# Shaping a minibinder against a Halomarina NAD-binding protein

The target is an NAD-binding protein from an unclassified Halomarina, and the sequence used here may represent a single domain of it.

Target sequence: MRVQGSTKAPSLAGRSGANYSHDMTVLIIGDDAINRALAGRLDRCGHRTVLVGTDADAIEAARAAGLTAHRLDVTDAEALRSASLDDVATAIVSTDADSVNLLAAQTLVKYVDRVVVRINDPRNEAAFEGLNVDRVCTTTTLADALAETVERPVAR

Starting binder, 66 residues: SLKEEIKDVMRNSSDEEKARWVRRYAREHGIESKRALVVISMISEESDPELYDRLVDVLVEILEEQ

In silico complex, binder last:
């Protein structure tokens, strides 16, 4: 028989007096495949992440993949305000609807220090000007990435 | 109220008329209209009544900023 049941397993992580309760959460608002992939990447990098969305099947898929995910009406400003935002350092507002993203971002900038907003249609970018948010446009970002691949030398 | 005036414009006007209304209001109050014009476009495309009403509130805030 091999060595079994060592009680000194990684649970020793609690030895320092500094718990990571001051390590802040990244909140992801949006439940599509982009956001599930984002949550997975951030989780692997050591971030505490919470994904929220409205689609029960999408939330269940995220949970089945091991993510922390909750169903929340992200179009409801009161629901967002009532969520536990105390330990959220960054909120990523990333649904596939720019109107929802504008409304959620406008609420969250009052409570969260860093808000990143996904913009799906570049024609809508001006609506977000004046908000204290970092903006990421999916269309522009994808077009840039694809154009970059065209400019790479062809491998032999 | 401004909100009710905006709702009336949105219900009863063409896209060109909406844009003229926003530009006139912005000019009369010395505000930049670019953000307001994009938000009115988003309101025009919104079919969910609750989101529509909230977007109108955003437009009111933009137009009252000075």
């Amino acid at each position: 028989m091999r060595v079994q049941g060592s009680t000194k397993a990684p649970s020793l992580a609690g030895r320092s007096g500094a718990n990571y309760s001051h390590d802040m959460t990244v909140l992801i608002i949006g439940d599509d495949a982009i956001n599930r992939a984002l949550a997975g990447r951030l989780d692997r990098c050591g971030h505490r992440t919470v994904l929220v969305g409205t689609d029960a099947d999408a939330i269940e898929a995220a949970r089945a993949a091991g993510l922390t995910a909750h169903r929340l009406d992200v179009t409801d400003a009161e629901a967002l305000r009532s969520a536990s935002l105390d330990d959220v350092a960054t909120a990523i507002v990333s649904t596939d609807a720019d109107s929802v993203n504008l409304l959620a971002a406008q609420t969250l900038v009052k409570y969260v220090d860093r808000v990143v907003v996904r913009i799906n249609d570049p024609r809508n970018e001006a609506a977000f000007e004046g908000l204290n948010v970092d903006r990421v446009c999916t269309t522009t970002t994808l077009a840039d990435a694809l154009a970059e691949t065209v400019e790479r030398p062809v491998a032999r | 109220s401004l909100k009710e005036e905006i709702k009336d414009v949105m219900r009863n006007s063409s896209d060109e008329e909406k844009a003229r209304w926003v530009r006139r209001y912005a000019r009369e109050h010395g505000i930049e209209s670019k953000r307001a014009l994009v938000v009115i476009s988003m309101i025009s495309e919104e079919s969910d009544p609750e989101l529509y009403d909230r977007l109108v509130d955003v437009l009111v805030e933009i137009l009252e900023e000075q």

The site comprises target residues Thr75 and Ala77, a helical stretch from Asp98 to Thr107, and a patch from Arg123 to Gly130. The binder faces it with its third and fourth helices and the loop between them. All structures and binding effects here are computed, not measured, and may be mistaken.

Each design is compared with the parent sequence, meaning the best binder so far. Swaps are always in the binder.

## Asp48Asn and Glu64Gly

Asp48 lies in a loop and Glu64 in helix 4, and neither makes steady contact with the target. As a result of these swaps, predicted affinity is gained, and this design becomes the parent sequence.

The new residues also stay clear of the target. Binder Arg35 loses a hydrogen bond to the backbone of target Glu129, and binder Val39 leaves target Ala127. The contacts do not explain the gain.

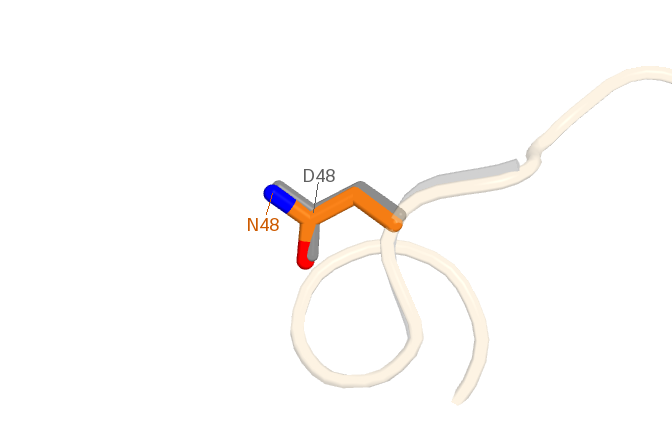
Asp48Asn, with no target residue near enough to draw; close-ups show old side chains in gray, new ones in orange and target residues in blue. Here and below, any dashes link polar atoms that lie close in one sampled model; a bond that most other predictions lack is treated as absent in the text.

## Glu46His and Glu61Phe

Glu46, in the loop, hydrogen-bonds to target Ser99, and Glu61, in helix 4, to target Gln106. Predicted affinity is far lower than for the parent sequence.

His46 keeps the bond to Ser99 and rests against it, while Phe61 finds no steady partner. Losing the Gln106 bond may contribute, but either swap could be responsible.

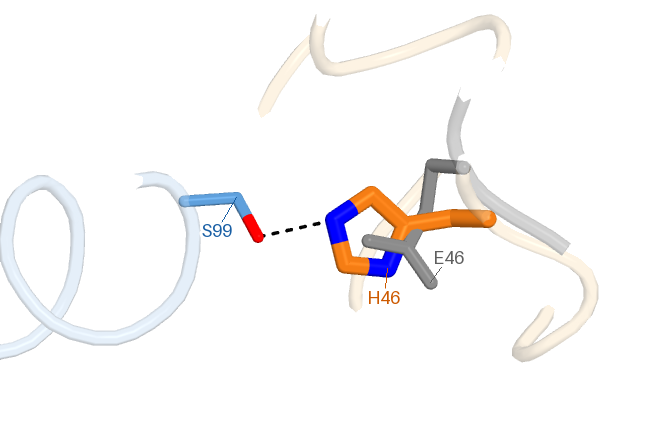
Glu46His beside target Ser99.

## Arg35His

Arg35, in helix 3, hydrogen-bonds to the backbone of target Ala127 and lies against Ala127 and Gly130. For this binder, Arg35His severely hinders modelled binding.

His35 contacts only target Ala126. Shorter and mostly uncharged, histidine probably cannot match arginine's reach toward the backbone oxygens at this helix end.

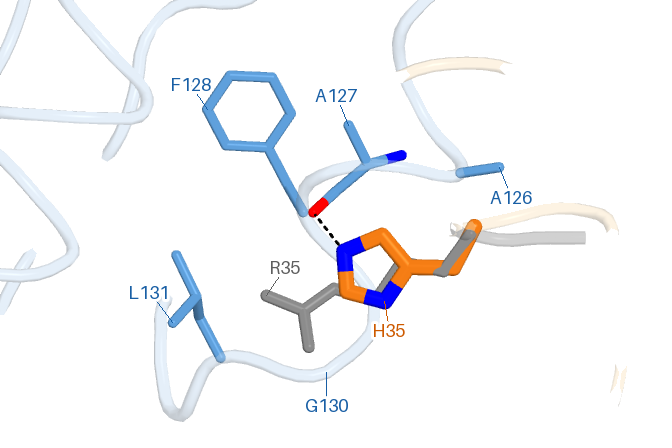
Arg35His near target Ala126, Ala127 and Gly130.

## Leu51Phe

Leu51, in helix 4, rests on target Thr75. Introducing Leu51Phe is expected to lower binding.

Phe51 reaches target Leu103 as well, but binder Arg35 loses its hold on Ala127 and binder Met42 leaves target Asp98. The rigid ring may shift how the binder sits, offsetting the local gain.

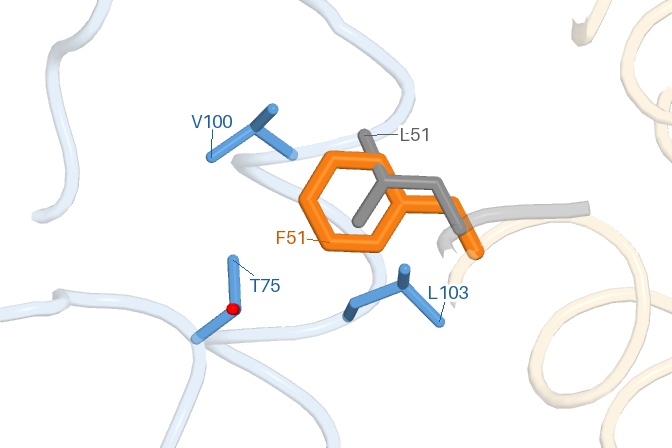
Leu51Phe with target Thr75, Val100 and Leu103.

## Met42Val and Glu61Leu

Met42, in helix 3, lies against target Asp98, Leu102 and Asn124, while Glu61 bonds to target Gln106. This variant is predicted to perform on par with the parent sequence, which is retained.

Val42 contacts only target Ser99, and Leu61 merely grazes Gln106. Binder Val38, Val39 and Leu51 pick up target Ala126, Ala127 and Leu103 respectively, although binder Leu55 leaves Ser99. This resettling may compensate, and the Gln106 bond appears dispensable here.

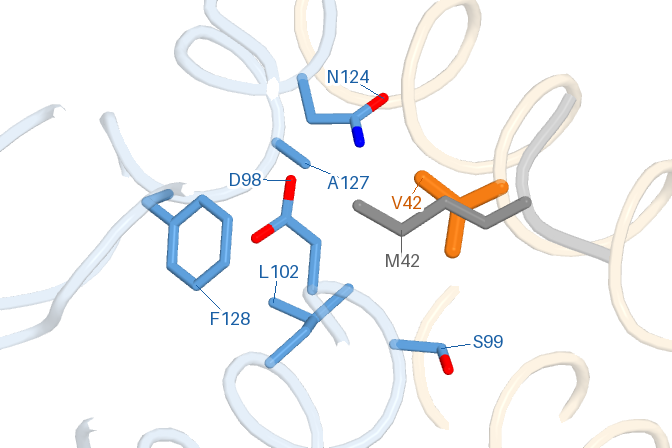
Met42Val among target Asp98, Ser99, Leu102 and Asn124.

## Arg35Val and Val38Tyr

Arg35 engages target Ala127 and Gly130, and Val38, a helical turn away, sits against target Asn124 and Ala127. With these swaps, much of the predicted affinity is lost.

No reliable bound structure emerges. Valine cannot hydrogen-bond through its side chain, and tyrosine may crowd the space at 38, but their effects cannot be separated.

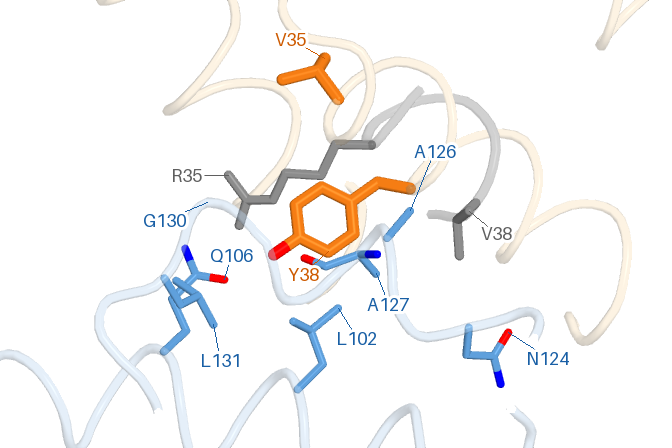
Val38Tyr and Arg35Val laid onto the parent's pose, near target Asn124, Ala127 and Gly130.

## Arg35Leu and Val58His

Arg35 bonds to the backbone of target Ala127, and Val58, in helix 4, leans on target Gln106. The variant's computed affinity is far lower than the parent's.

Its position on the target is uncertain. Leucine removes the charge and hydrogen-bond donors at 35, while histidine puts a polar ring in place of a compact hydrophobic group. Either could be costly.

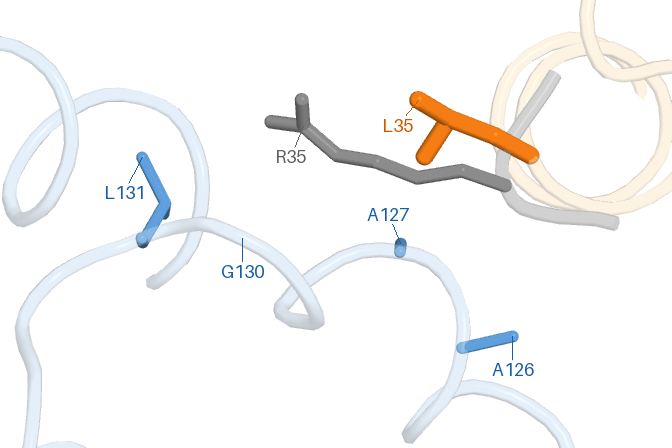
Arg35Leu near target Ala126, Ala127 and Gly130.

## Lys34Thr

Lys34, in helix 3, rests on target Ala126 and forms a salt bridge with target Glu129. For this binder, Lys34Thr is predicted to be binding-neutral, so the parent sequence stays.

Thr34 only brushes Ala126, while binder Arg35 gains a bond to the Glu129 backbone. That bond may compensate, or the salt bridge may be worth little, as is common where water competes for the charges.

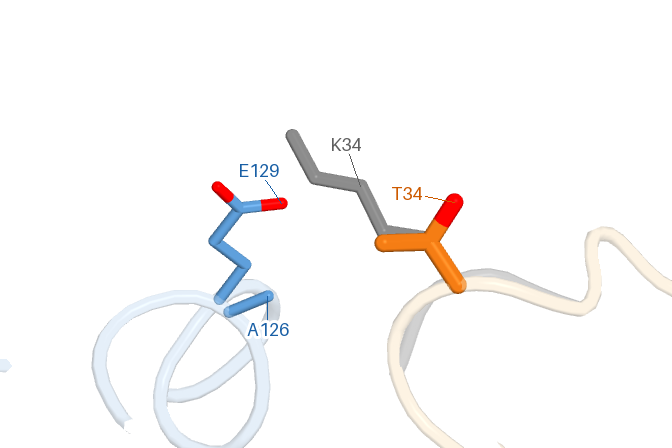
Lys34Thr beside target Ala126 and Glu129.

## Arg35Phe and Glu46Leu

Arg35 and Glu46 hydrogen-bond to the target's Ala127 backbone and Ser99, respectively. Introducing these swaps is expected to lower binding sharply.

The complex cannot be modelled with confidence. Both swaps set hydrophobic groups against polar partners, a plausible cause that cannot be assigned to one position.

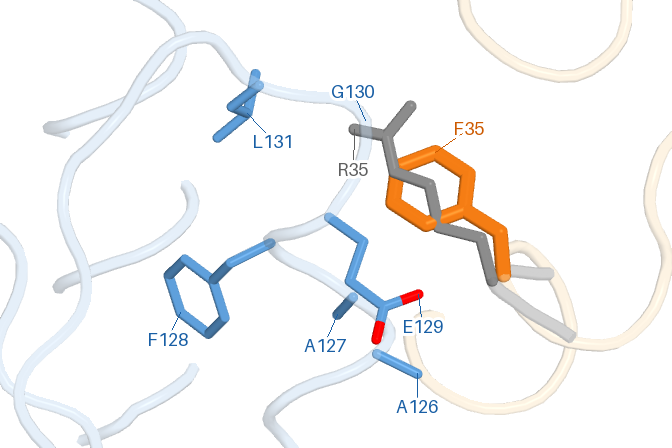
Arg35Phe beside the target stretch from Ala126 to Leu131.

## Lys34Met and Val58Asn

Lys34 meets target Ala126 and Glu129, and Val58 meets target Gln106. In the prediction, this variant performs far worse than the parent sequence.

No dependable pose is found. Since threonine is tolerated at 34, suspicion leans toward Asn58, which is polar and a poor helix former, though methionine is not cleared.

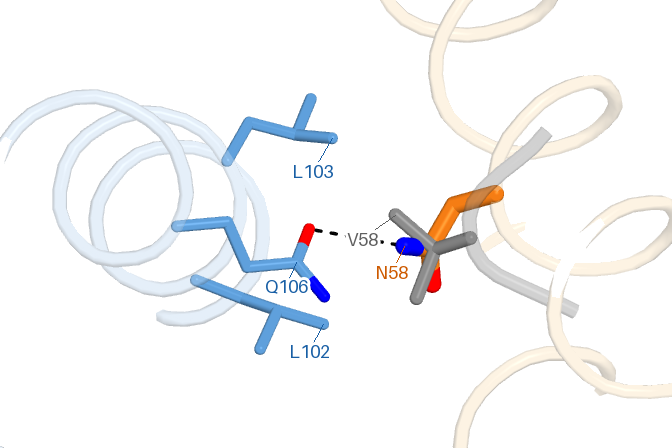
Val58Asn near target Leu102, Leu103 and Gln106.

## Ser14Thr and Leu51Arg

Ser14 lies in a loop with no steady target contact, and Leu51 rests on target Thr75. As a result of these swaps, predicted affinity is neither gained nor lost, and neither is kept.

Thr14 remains off the interface. Arg51 contacts target Thr75 and Leu103, and binder Arg35 releases Ala127, much as with Phe51. Arginine's flexible chain may fit more easily than the ring does.

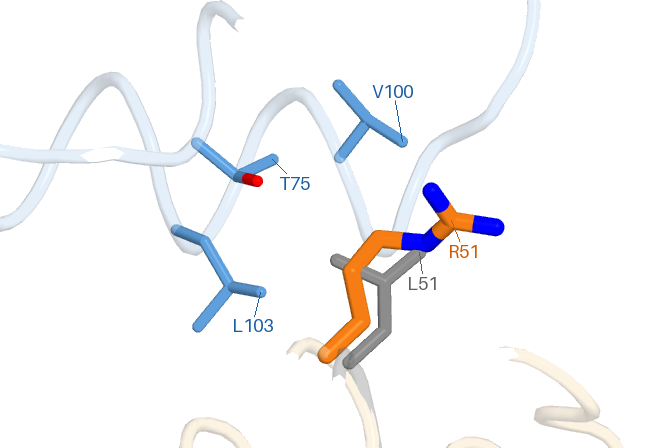
Leu51Arg with target Thr75, Val100 and Leu103.

## Met42Phe

Met42 contacts target Asp98, Leu102 and Asn124. The variant's predicted affinity is higher, and it becomes the parent sequence.

Phe42 keeps those partners and adds target Ser99. Its broad, nonpolar ring probably fills the space between the two target helices more fully. The gain comes even though binder Arg35 loses its hold on Ala127 and binder Glu46 its bond to Ser99, so neither hydrogen bond seems essential.

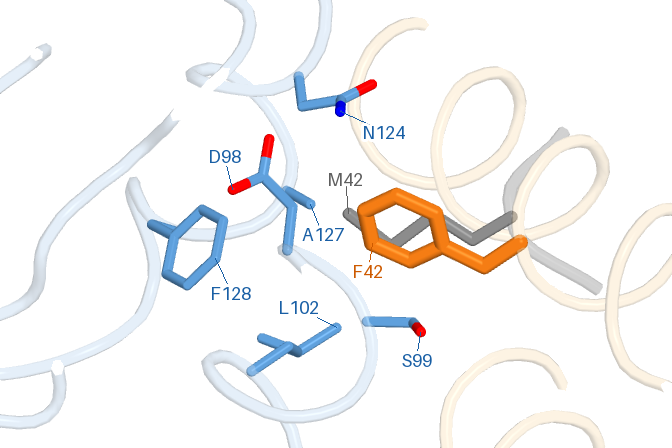
Met42Phe among target Asp98, Ser99, Leu102 and Asn124.

## Leu55Asn

Leu55, in helix 4, covers target Ser99 and Leu103. For this binder, Leu55Asn greatly hinders predicted binding.

The variant has no trustworthy bound structure. Asparagine likely spoils the hydrophobic contact with Leu103, placing an amide where shedding water is costly, and it may also weaken the helix.

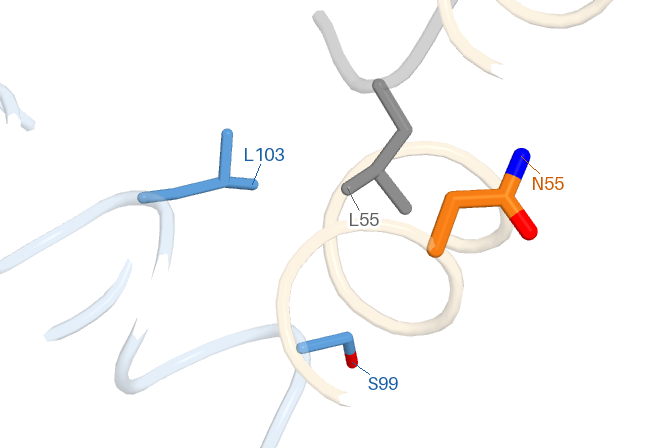
Leu55Asn laid onto the parent's pose, beside target Ser99 and Leu103.

## Arg35His and Arg54Lys

Arg35 now only skims target Ala126, Ala127 and Gly130. Arg54, in helix 4, bonds to the backbone of target Thr75 and lies against target Leu103. Introducing both swaps is expected to lower binding.

His35 bonds to the backbones of target Ala126 and Gly130 and contacts Ala126, Ala127 and Glu129. Lys54 keeps arginine's contacts and adds a bond to the Thr75 side chain, while binder Val58 regains target Gln106. These added contacts do not explain the decline, though histidine at 35 is also unfavorable alone in the earlier parent.

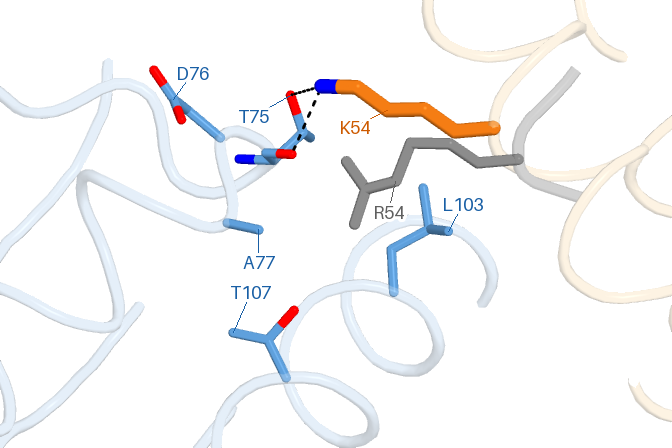
Arg54Lys near target Thr75, Ala77 and Leu103.

## Arg35Lys

Arg35 makes only glancing contact with target Ala126, Ala127 and Gly130. The Arg35Lys variant is predicted to perform on par with the parent sequence, which stays in place.

Lys35 lies against target Glu129 and bonds to its backbone. Taken with the other swaps here, this suggests that a long, positively charged side chain matters more than any particular hydrogen bond.

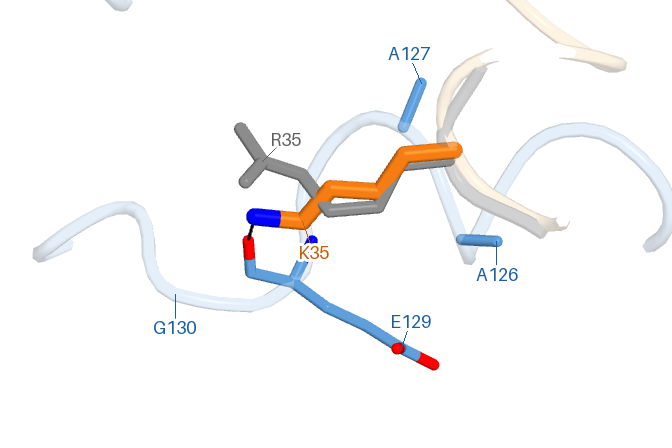
Arg35Lys near target Ala127, Glu129 and Gly130.

## Phe42Tyr and Leu55Phe

Phe42 contacts target Asp98, Ser99, Leu102 and Asn124, and Leu55 covers target Ser99 and Leu103. With these swaps, predicted affinity falls steeply.

Tyr42 bonds to Asn124 but leaves Asp98, while Phe55 keeps leucine's partners. Binder Arg35 regains target Ala127 and Gly130, and binder Lys34 leaves Ala126. Two enlarged neighbors may crowd the center of the interface.

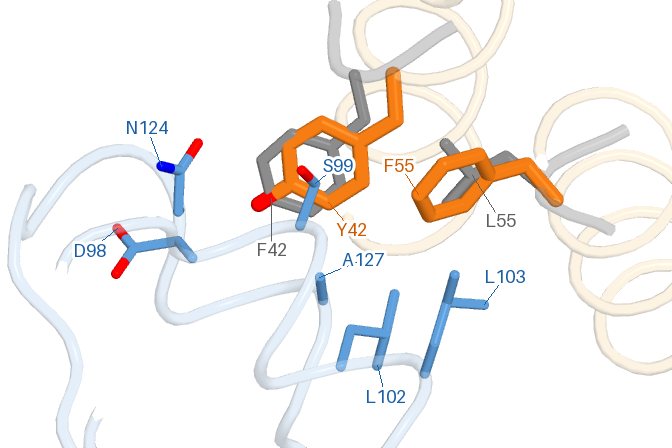
Phe42Tyr and Leu55Phe near target Ser99, Leu102, Leu103 and Asn124.

## Phe42Tyr and Glu61Tyr

Phe42 sits between the two target helices, while Glu61 now scarcely reaches target Gln106. Computed affinity is far lower than for the parent sequence.

No convincing pose results. Both Tyr42 and an aromatic ring at 61 appear in earlier poorly rated designs, so either may be responsible.

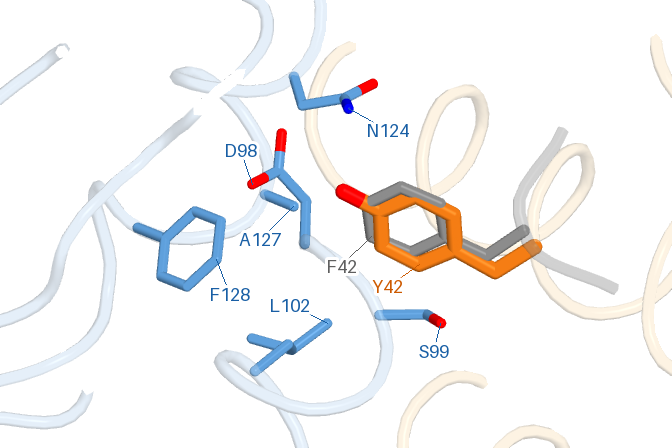
Phe42Tyr with target Asp98, Ser99, Leu102 and Asn124.

## Lys34Arg and Phe42Tyr

Lys34 contacts target Ala126 and pairs with Glu129, and Phe42 spans target Asp98, Ser99, Leu102 and Asn124. For this binder, the two swaps strongly hinder modelled binding.

Both new residues keep the old contacts, and Tyr42 adds a bond to Asn124. Binder Arg35 and Val58 gain target Ala127 and Gln106, while binder Leu55 leaves Ser99. Tyrosine is common to three large declines, suggesting that its hydroxyl costs more to accommodate than a hydrogen bond repays, although it is never tested alone.

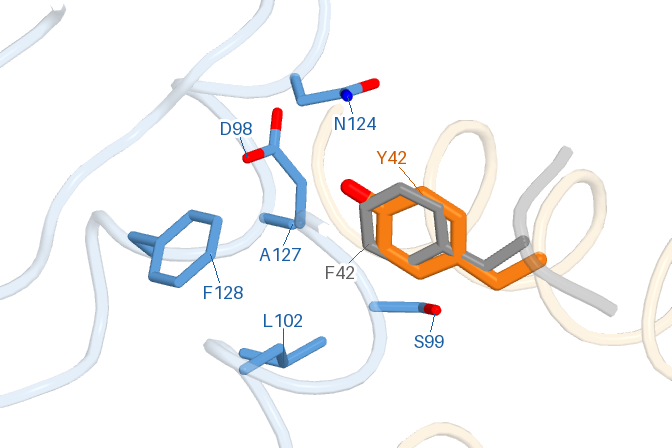
Phe42Tyr among target Asp98, Ser99, Leu102 and Asn124.

## What this target wants from a binder

The best design carries Asp48Asn, Glu64Gly and Met42Phe. It is predicted to bind far better than the starting binder, with a confidently modelled interface.

Final sequence: SLKEEIKDVMRNSSDEEKARWVRRYAREHGIESKRALVVISFISEESNPELYDRLVDVLVEILGEQ

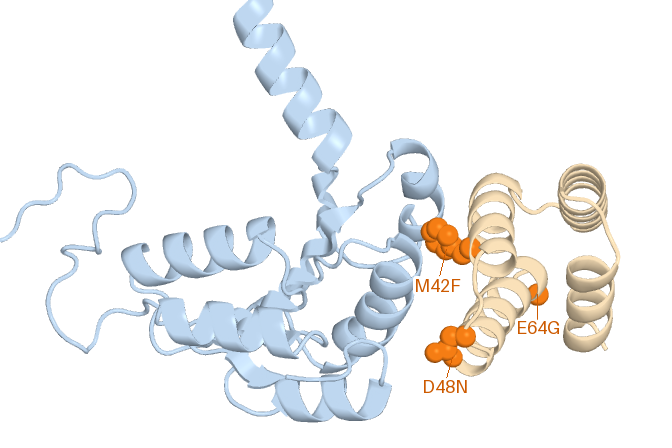
The final complex, with the target in pale blue, the binder in pale orange and side chains that differ from the start as orange spheres.

The predictions favor a nonpolar center on the binder: phenylalanine at 42 against target Asp98, Ser99, Leu102 and Asn124, and leucine at 55 over target Ser99 and Leu103. Beside them, binder Val38 meets target Asn124 and Ala127, and binder Leu51 and Arg54 hold target Thr75, with Arg54 also lying against Leu103.

At the binder's edges, they favor arginine or lysine at 35, even without a steady contact. Lys34 pairs with target Glu129 but can give way to threonine, and position 51 appears to accept a flexible arginine. The gain from Asn48 and Gly64 belongs to the pair and remains unexplained.

The clearest swaps to avoid, each predicted to weaken binding on its own, are histidine at 35, phenylalanine at 51 and asparagine at 55. Evidence from paired swaps also weighs, less certainly, against tyrosine at 38 or 42, hydrophobic residues at 35, polar residues at 58 and aromatic rings at 55 or 61. Added contacts alone are a poor guide to predicted affinity at this site.